Editing an antibody Fv against a prokaryotic metallothionein

The target is a bacterial metallothionein: MPQCDQCGNDYANLMTIEKNGQRYGFDCFECAIEKMAPRCAVCSTRVIGHGMETDDAIYCCDHCARRAGADARA

The starting Fv, with heavy (HC) and light (LC) chains each numbered sequentially, is: VH: QVQLVESGAEVKKPGSSVKVSCKASGGLFNIPLVSWVRQAPGQGPEWMGGISVDLQKPKYAPKFQGRVTITADDFAGTVYMELSSLRSEDTAMYYCAKLGYLGDDLVLDVWGKGTTVTVSS VL: QSVLTQPPSVSAAPGQKVTISCSGSSSNIGAYPVSWYQQLPGTAPKLLIYDNNKRPSGIPDRFSGSKSGTSATLGITGLQTGDEADYYCGTEEENIRFTVVFGGGTKLTVL

Co-folded model of the target and the binder:
């Protein structure tokens, strides 16, 4: 029986998420978020929505991007 | 508390390559930025490059551009640094470190134990 | 050649105070906070001071920092033999995000 990549529970119907050519299986959205949600490069909060992505990092918001010197116009 | 552990010491000949790994306890998804820093005997640390783990996008210091390759394997929880065309001047201790903000300061707040790369005939 | 300039060595007796300077430019120390790292013999560097004058958890208050203009200073009071180490300053450089530039280091000897 396949196992959740976060909690290790056996579950026949894992949700599959593919990122960077790798597949991960989870038994729920909470496990997927806990394992894979990116963290803001500045404040380390989990980025569950779109966030703000630049050529060199992911940020939770414009404020954190500006603190790191990222151009908000990008 | 994240911990970083580099692979074991290496002895290499000039002109060859070395690939050092850095494993993060608890995986890489909790460490958005990883840096590689080296320290030649009797000298200060020197930032070589780093990687944004989520974007899989490396950045390199100009001195090492063209010779260094930094990659990450999110599933294995491991970052790699490969340095090619080795010279005796590349003999140094090599560290991986977590790069992040404390307050307004960008710091290397968690360092691996380091691994020695020795380049000699 | 290090971007930031530090004296190569300093020394003082146990119980005394020492300061270690770090000199930079308007594009680094003048624009960004300064951090300090302690490297005990045979070990990796460890963050000692960040944000010019703040201590991480576990660092005693006899370690202090300050910044003025393009220079920064690490202060150590009540010197102990266990403080013998190399000390490095670090900061950002305005040209490249997510990098740290370092001083060449200062060897502290406790006589």
């Amino acid at each position: 029986m396949p196992q959740c990549d976060q909690c290790g529970n056996d579950y026949a119907n894992l949700m599959t998420i593919e990122k960077n050519g790798q597949r991960y299986g989870f038994d729920c959205f909470e496990c997927a978020i806990e394992k894979m949600a990116p963290r803001c490069a500045v404040c380390s909060t989990r980025v569950i929505g779109h966030g703000m992505e630049t050529d060199d990092a992911i940020y939770c918001c414009d404020h954190c991007a500006r603190r790191a010197g990222a151009d908000a116009r990008a | 508390q994240v911990q970083l552990v580099e692979s074991g010491a290496e002895v290499k000949k000039p002109g060859s390559s070395v690939k050092v790994s850095c494993k993060a306890s608890g995986g890489l998804f909790n460490i958005p930025l990883v840096s590689w820093v080296r320290q030649a005997p009797g000298q200060g640390p020197e930032w070589m490059g780093g990687i944004s783990v989520d974007l899989q996008k490396p950045k390199y210091a100009p001195k090492f551009q063209g010779r260094v390759t930094i990659t990450a394997d999110d599933f294995a929880g491991t970052v790699y640094m490969e340095l090619s065309s080795l010279r005796s001047e590349d003999t140094a201790m090599y560290y991986c470190a977590k790069l992040g903000y404390l307050g307004d300061d960008l710091v290397l707040d968690v360092w691996g134990k380091g691994t020695t790369v020795t380049v000699s005939s | 050649q290090s971007v930031l300039t530090q004296p190569p060595s300093v020394s003082a007796a146990p119980g005394q105070k020492v300061t270690i300077s770090c000199s930079g430019s308007s594009s680094n120390i003048g624009a960004y906070p300064v951090s300090w790292y302690q490297q005990l013999p045979g070990t990796a560097p460890k963050l000692l001071i960040y944000d010019n004058n703040k201590r991480p958890s576990g660092i005693p208050d006899r370690f202090s920092g300050s910044k003025s203009g393009t220079s920064a200073t690490l202060g150590i009071t009540g010197l102990q033999t266990g403080d013998e180490a190399d000390y490095y300053c670090g900061t950002e450089e305005e040209n490249i995000r997510f990098t740290v530039v370092f001083g060449g280091g200062t060897k502290l000897t406790v006589l």

All structures and binding effects described here are computed predictions, not measurements.

The first variant carries HC p.Asp54Trp, in CDR-H2, where the aspartate forms a salt bridge with target Lys19 and rests against Pro38 and Ile58. The modelled interaction gets stronger, and this variant becomes the baseline. Tryptophan keeps the Pro38 and Ile58 contacts, lies along Lys19, makes a backbone hydrogen bond with it and also bonds to target Glu53. Covering this partly nonpolar patch with a broad ring is probably worth more than the lost charge pair.

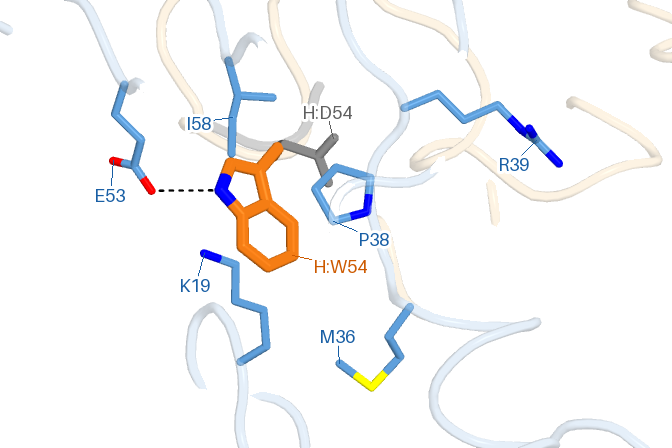
HC p.Asp54Trp near target Lys19, Pro38, Glu53 and Ile58, with the old side chain gray, the new one orange and target residues blue. Here and below, any dashes link polar atoms that lie close in one sampled model; the description keeps to bonds found in a majority of the models.

HC p.Lys57Arg replaces a CDR-H2 lysine that leans on target Asp55. The edit is predicted to be neutral, so the baseline stands. Arginine makes the same contact, suggesting that either long, positive side chain serves.

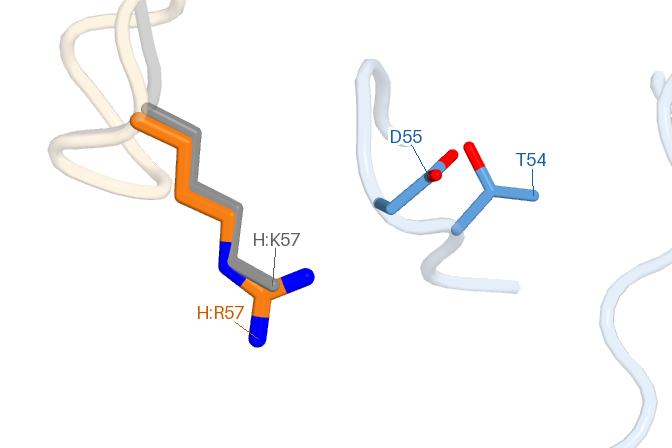
HC p.Lys57Arg beside target Thr54 and Asp55.

The next variant combines HC p.Phe29Ser and p.Pro32Ala in CDR-H1 with HC p.Gln56Arg in CDR-H2. In the baseline, the phenylalanine touches target Lys19 and Met36, the proline Ala41, and the glutamine Asn20. The combination outperforms in silico, and all three edits are carried forward. The serine touches target Lys35, hydrogen-bonds to the Glu34 backbone and uses its own backbone to bond to Arg46. The alanine stays on Ala41, while the arginine adds a hydrogen bond to Asn20. Nearby, HC Asp74 forms a salt bridge with target Lys19. The new polar contacts may explain the gain, but no single edit can be credited.

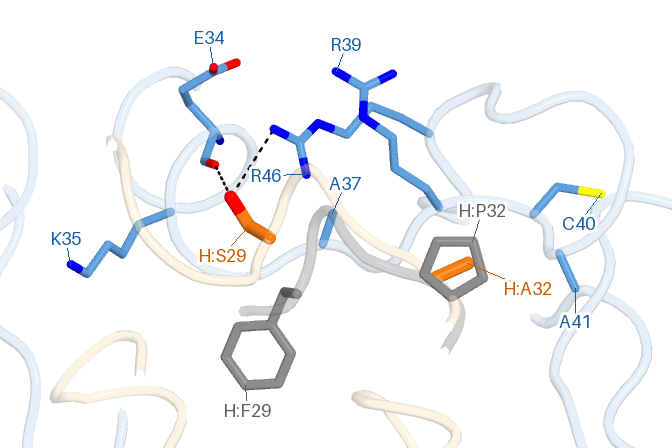
HC p.Phe29Ser and p.Pro32Ala among target Glu34, Lys35, Arg39, Ala41 and Arg46.

HC p.Tyr101Asp changes a CDR-H3 tyrosine that sits against target Val42. This is predicted to be strongly deleterious and is dropped. No reliable binding arrangement emerges, so new contacts cannot be read. A short, charged side chain is plausibly a poor substitute for a ring covering valine.

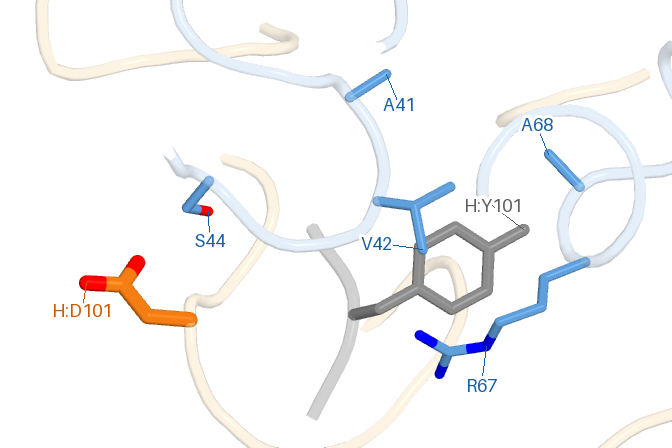
HC p.Tyr101Asp laid onto the earlier design's pose, near target Ala41, Val42, Arg67 and Ala68.

With HC p.Ala32Val, the alanine touching target Ala41 gains bulk. The modelled interaction is essentially unchanged, and alanine stays. Valine reaches target Arg39 as well as Ala41, while hydrogen bonds elsewhere are both gained and lost. There seems to be room for a slightly larger group, but little reward.

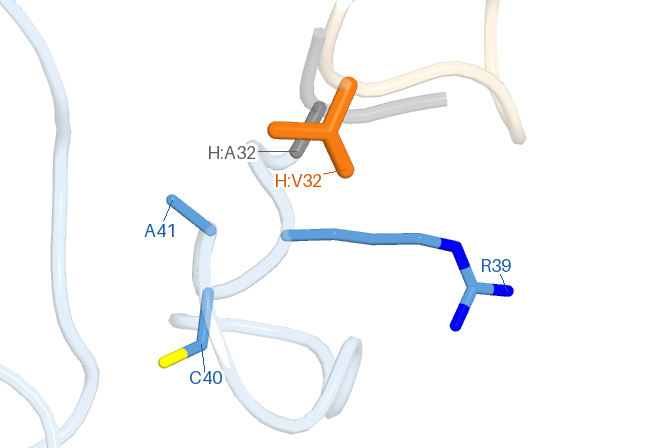
HC p.Ala32Val beside target Arg39, Cys40 and Ala41.

HC p.Leu33Asp alters a CDR-H1 leucine that only grazes target Ala41. It is predicted to destabilize the complex severely and is not kept. The aspartate makes only marginal contact with target Asp56, and the shifts elsewhere do not readily explain so large a loss. Repulsion between the two acids could contribute, or the leucine may support the antibody's own loops.

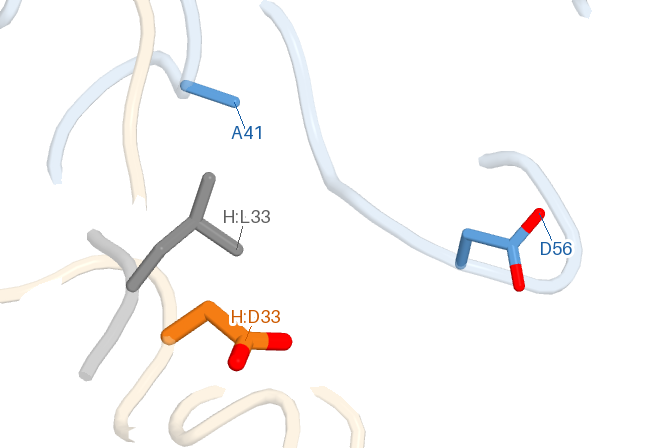
HC p.Leu33Asp with target Ala41 and Asp56.

In HC p.Ser29Arg, the residue replaced is the serine that touches target Lys35 and bonds with Glu34 and Arg46. The variant underperforms in silico, leaving serine in place. Arginine forms a salt bridge with target Glu34, but also brings its positive charge close to Arg46, and the hydrogen bond from HC Arg56 to target Asn20 disappears. Repulsion and these shifts may outweigh the new salt bridge.

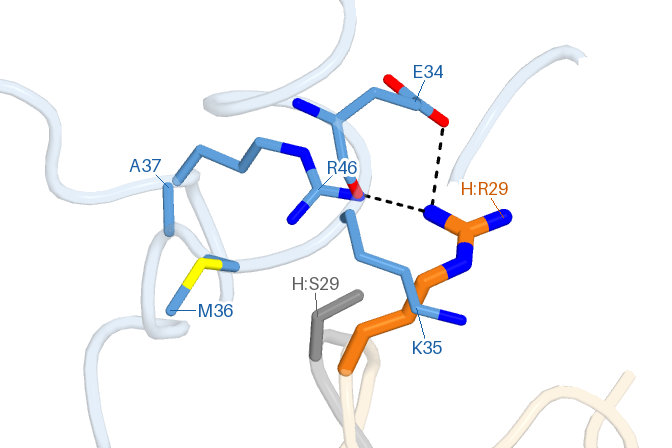
HC p.Ser29Arg among target Glu34, Lys35, Met36 and Arg46.

HC p.Ala32Gly removes the methyl group resting on target Ala41. The modelled interaction gets weaker, so the baseline is retained. Glycine has no lasting contact with the target, and HC Ser29 loses its hold on target Lys35 and Arg46. Since alanine and valine perform alike, a small side chain is probably enough, whereas glycine gives up the contact and may loosen the loop.

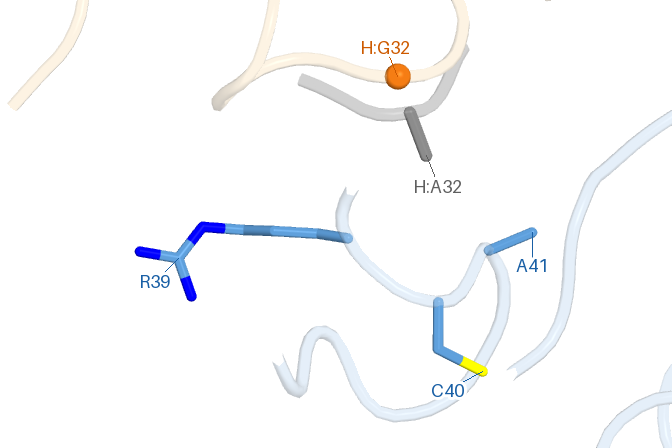
HC p.Ala32Gly next to target Arg39, Cys40 and Ala41.

LC p.Arg97Met edits a CDR-L3 arginine that forms salt bridges with target Asp55 and Asp56, lies across Ala68, Gly69 and Ala70, and bonds to the Gly69 backbone. The predicted effect is neutral, and the edit is not adopted. Methionine gives up the salt bridges and hydrogen bond but still touches target Asp56 and the Ala68 to Ala70 stretch. A long side chain's coverage may matter more here than its charge, perhaps because water competes for these charged groups.

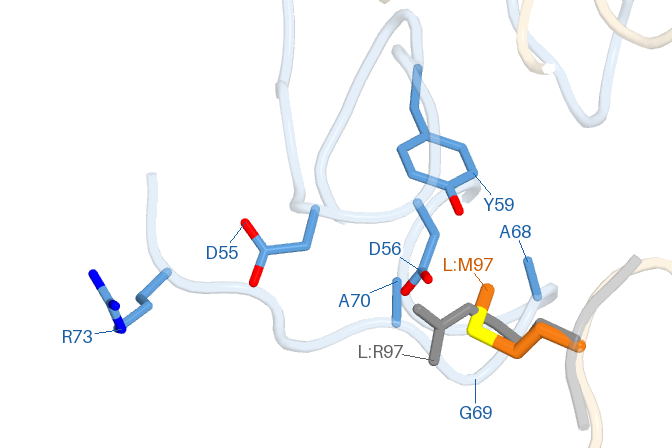
LC p.Arg97Met near target Asp55, Asp56, Ala68, Gly69 and Ala70.

HC p.Trp54Asp restores the starting residue in place of the tryptophan that covers target Lys19, Pro38 and Ile58 and bonds to Glu53. The edit is predicted to be deleterious, so tryptophan remains. Aspartate touches target Pro38 and bonds to the Arg39 backbone, but leaves Lys19 and Ile58 and does not recover its original salt bridge. This supports the inference that the site rewards broad coverage.

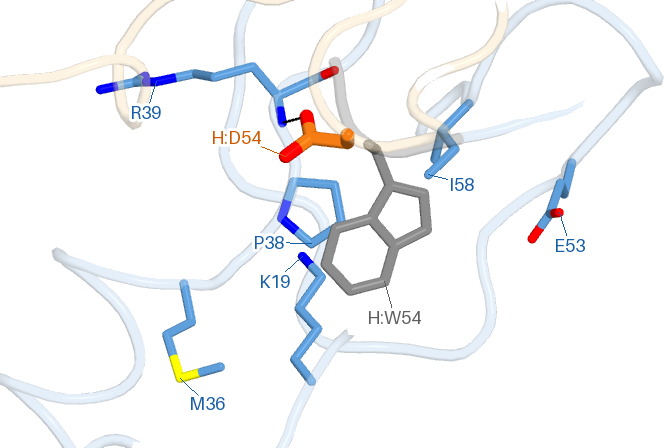
HC p.Trp54Asp with target Lys19, Pro38, Arg39, Glu53 and Ile58.

HC p.Trp54Tyr puts a different ring on that same patch of target Lys19, Pro38 and Ile58. It performs about as well as the baseline in silico, and tryptophan is kept. Tyrosine covers the same residues without the hydrogen bond to target Glu53. The aromatic surface therefore looks like the useful feature, and that bond dispensable.

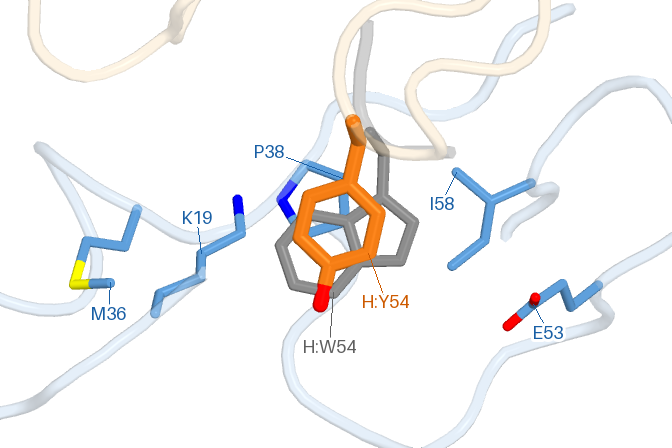
HC p.Trp54Tyr against target Lys19, Pro38, Glu53 and Ile58.

Another variant joins HC p.Ser29Gly, p.Ser52Asp and p.Tyr101Asn. HC Ser29 contacts target Glu34, Lys35 and Arg46; HC Ser52, in CDR-H2, just brushes target Asp56 and Ala57; and HC Tyr101 rests on target Val42. Together the edits are predicted to destabilize the complex greatly, and none is kept. The model finds no dependable placement for the antibody. Losing the ring on Val42 is a suspect, given the earlier aspartate result, but a more flexible CDR-H1 or an acid near target Asp56 could also contribute.

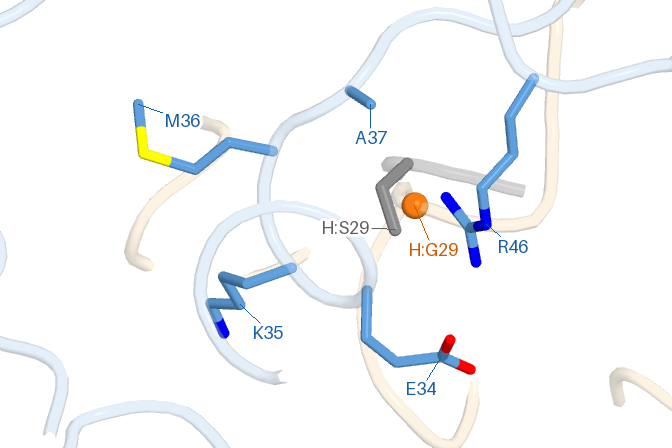
HC p.Ser29Gly, one of this variant's edits, near target Glu34, Lys35 and Arg46.

HC p.Ser52Tyr enlarges the serine that hardly reaches target Asp56 and Ala57. The edit is predicted to be beneficial and enters the baseline. Tyrosine settles against target Ala41, Ala57 and Ile58 and hydrogen-bonds to the Arg39 backbone. Its neighbours adjust: HC Ala32 leaves target Ala41, HC Ser29 swaps its bond with target Glu34 for one with Arg39, and HC Trp54 trades target Glu53 for backbone bonds with Lys19 and Met36. The ring likely fills nonpolar space that serine leaves empty while finding a partner for its hydroxyl.

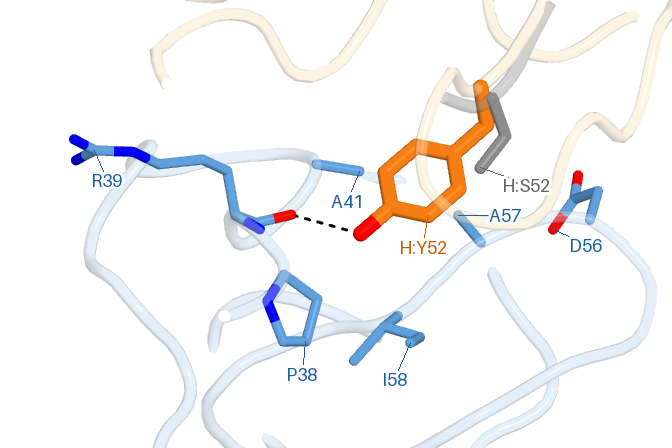
HC p.Ser52Tyr among target Arg39, Ala41, Ala57 and Ile58.

HC p.Tyr52Phe, p.Leu55Asn and p.Gly103Ala are then tried together. The tyrosine makes the contacts just described, the CDR-H2 leucine lies on target Glu53, Ala57 and Ile58, and the CDR-H3 glycine forms a backbone hydrogen bond with target Arg67. This variant underperforms by a wide margin in silico and is set aside. It yields no trustworthy structure of the complex. The missing hydroxyl, a polar group replacing leucine, or strain where glycine used to be could each be responsible, and these effects cannot be separated.

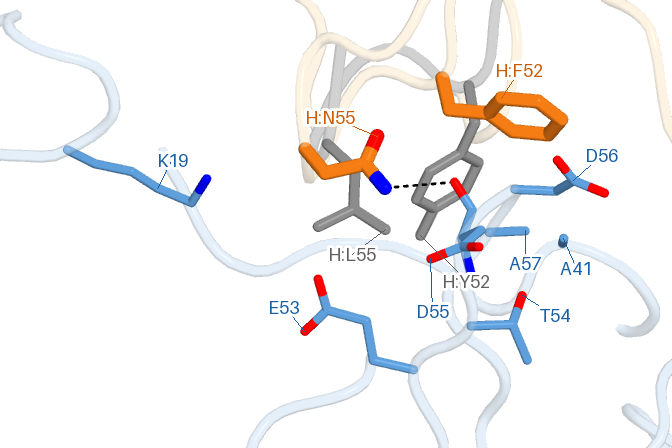
HC p.Tyr52Phe and p.Leu55Asn near target Ala41, Glu53, Asp56 and Ala57.

HC p.Tyr52Glu substitutes an acid for the ring that spans target Ala41, Ala57 and Ile58 and bonds to Arg39. The modelled interaction gets weaker, and tyrosine is retained. Glutamate touches only target Ala57, and HC Ser29 also loses its bond to target Arg39. As with serine, much of the nonpolar patch probably goes unfilled, and a negative charge near target Asp56 may add a penalty.

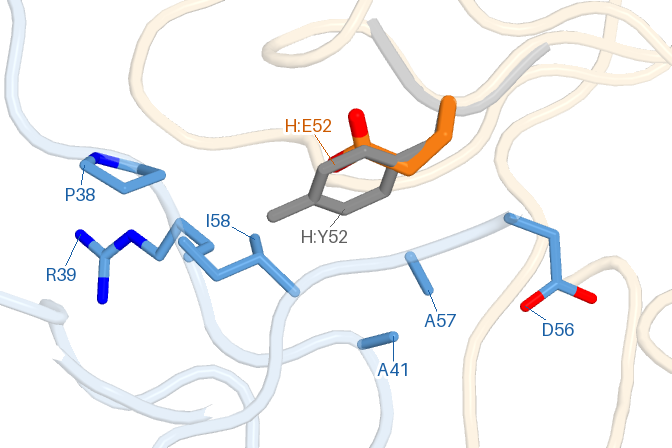
HC p.Tyr52Glu with target Arg39, Ala41, Asp56, Ala57 and Ile58.

The best design overall carries HC p.Phe29Ser, p.Pro32Ala, p.Ser52Tyr, p.Asp54Trp and p.Gln56Arg, with the LC unchanged. It far outperforms the starting Fv in silico, and its interface is predicted with confidence.

Its sequence is: VH: QVQLVESGAEVKKPGSSVKVSCKASGGLSNIALVSWVRQAPGQGPEWMGGIYVWLRKPKYAPKFQGRVTITADDFAGTVYMELSSLRSEDTAMYYCAKLGYLGDDLVLDVWGKGTTVTVSS VL: QSVLTQPPSVSAAPGQKVTISCSGSSSNIGAYPVSWYQQLPGTAPKLLIYDNNKRPSGIPDRFSGSKSGTSATLGITGLQTGDEADYYCGTEEENIRFTVVFGGGTKLTVL

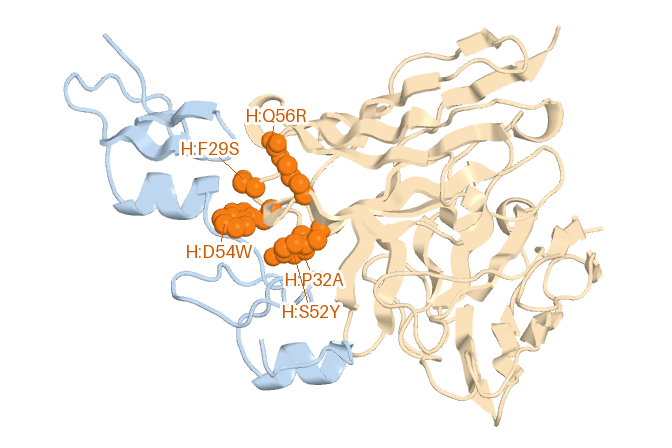
The final complex, with the target pale blue, the antibody pale orange and side chains that differ from the start as orange spheres.

For this target, the predictions chiefly favor aromatic side chains on its nonpolar patches. HC position 54 suits tryptophan or tyrosine over target Lys19, Pro38 and Ile58. HC position 52 suits tyrosine, which covers target Ala41, Ala57 and Ile58 and bonds to the Arg39 backbone. HC Tyr101 on target Val42 is worth preserving, as is HC Leu33 despite its minimal contact. In CDR-H1, serine is preferred to arginine at position 29, and alanine or valine to glycine at position 32, though both comparisons predate HC Tyr52.

The predictions leave more freedom at HC position 57, which takes lysine or arginine, and LC position 97, which takes arginine or methionine. The final model also pairs HC Lys59 with target Asp56, HC Asp74 with target Lys19 and HC Asp104 with target Arg67, and uses HC Leu55, HC Phe75, HC Gly103 and LC Phe98, but none of these is tested alone. Above all, the predictions favor avoiding acidic side chains at HC positions 33, 52, 54 and 101, and judging any new salt bridge together with the charges around it.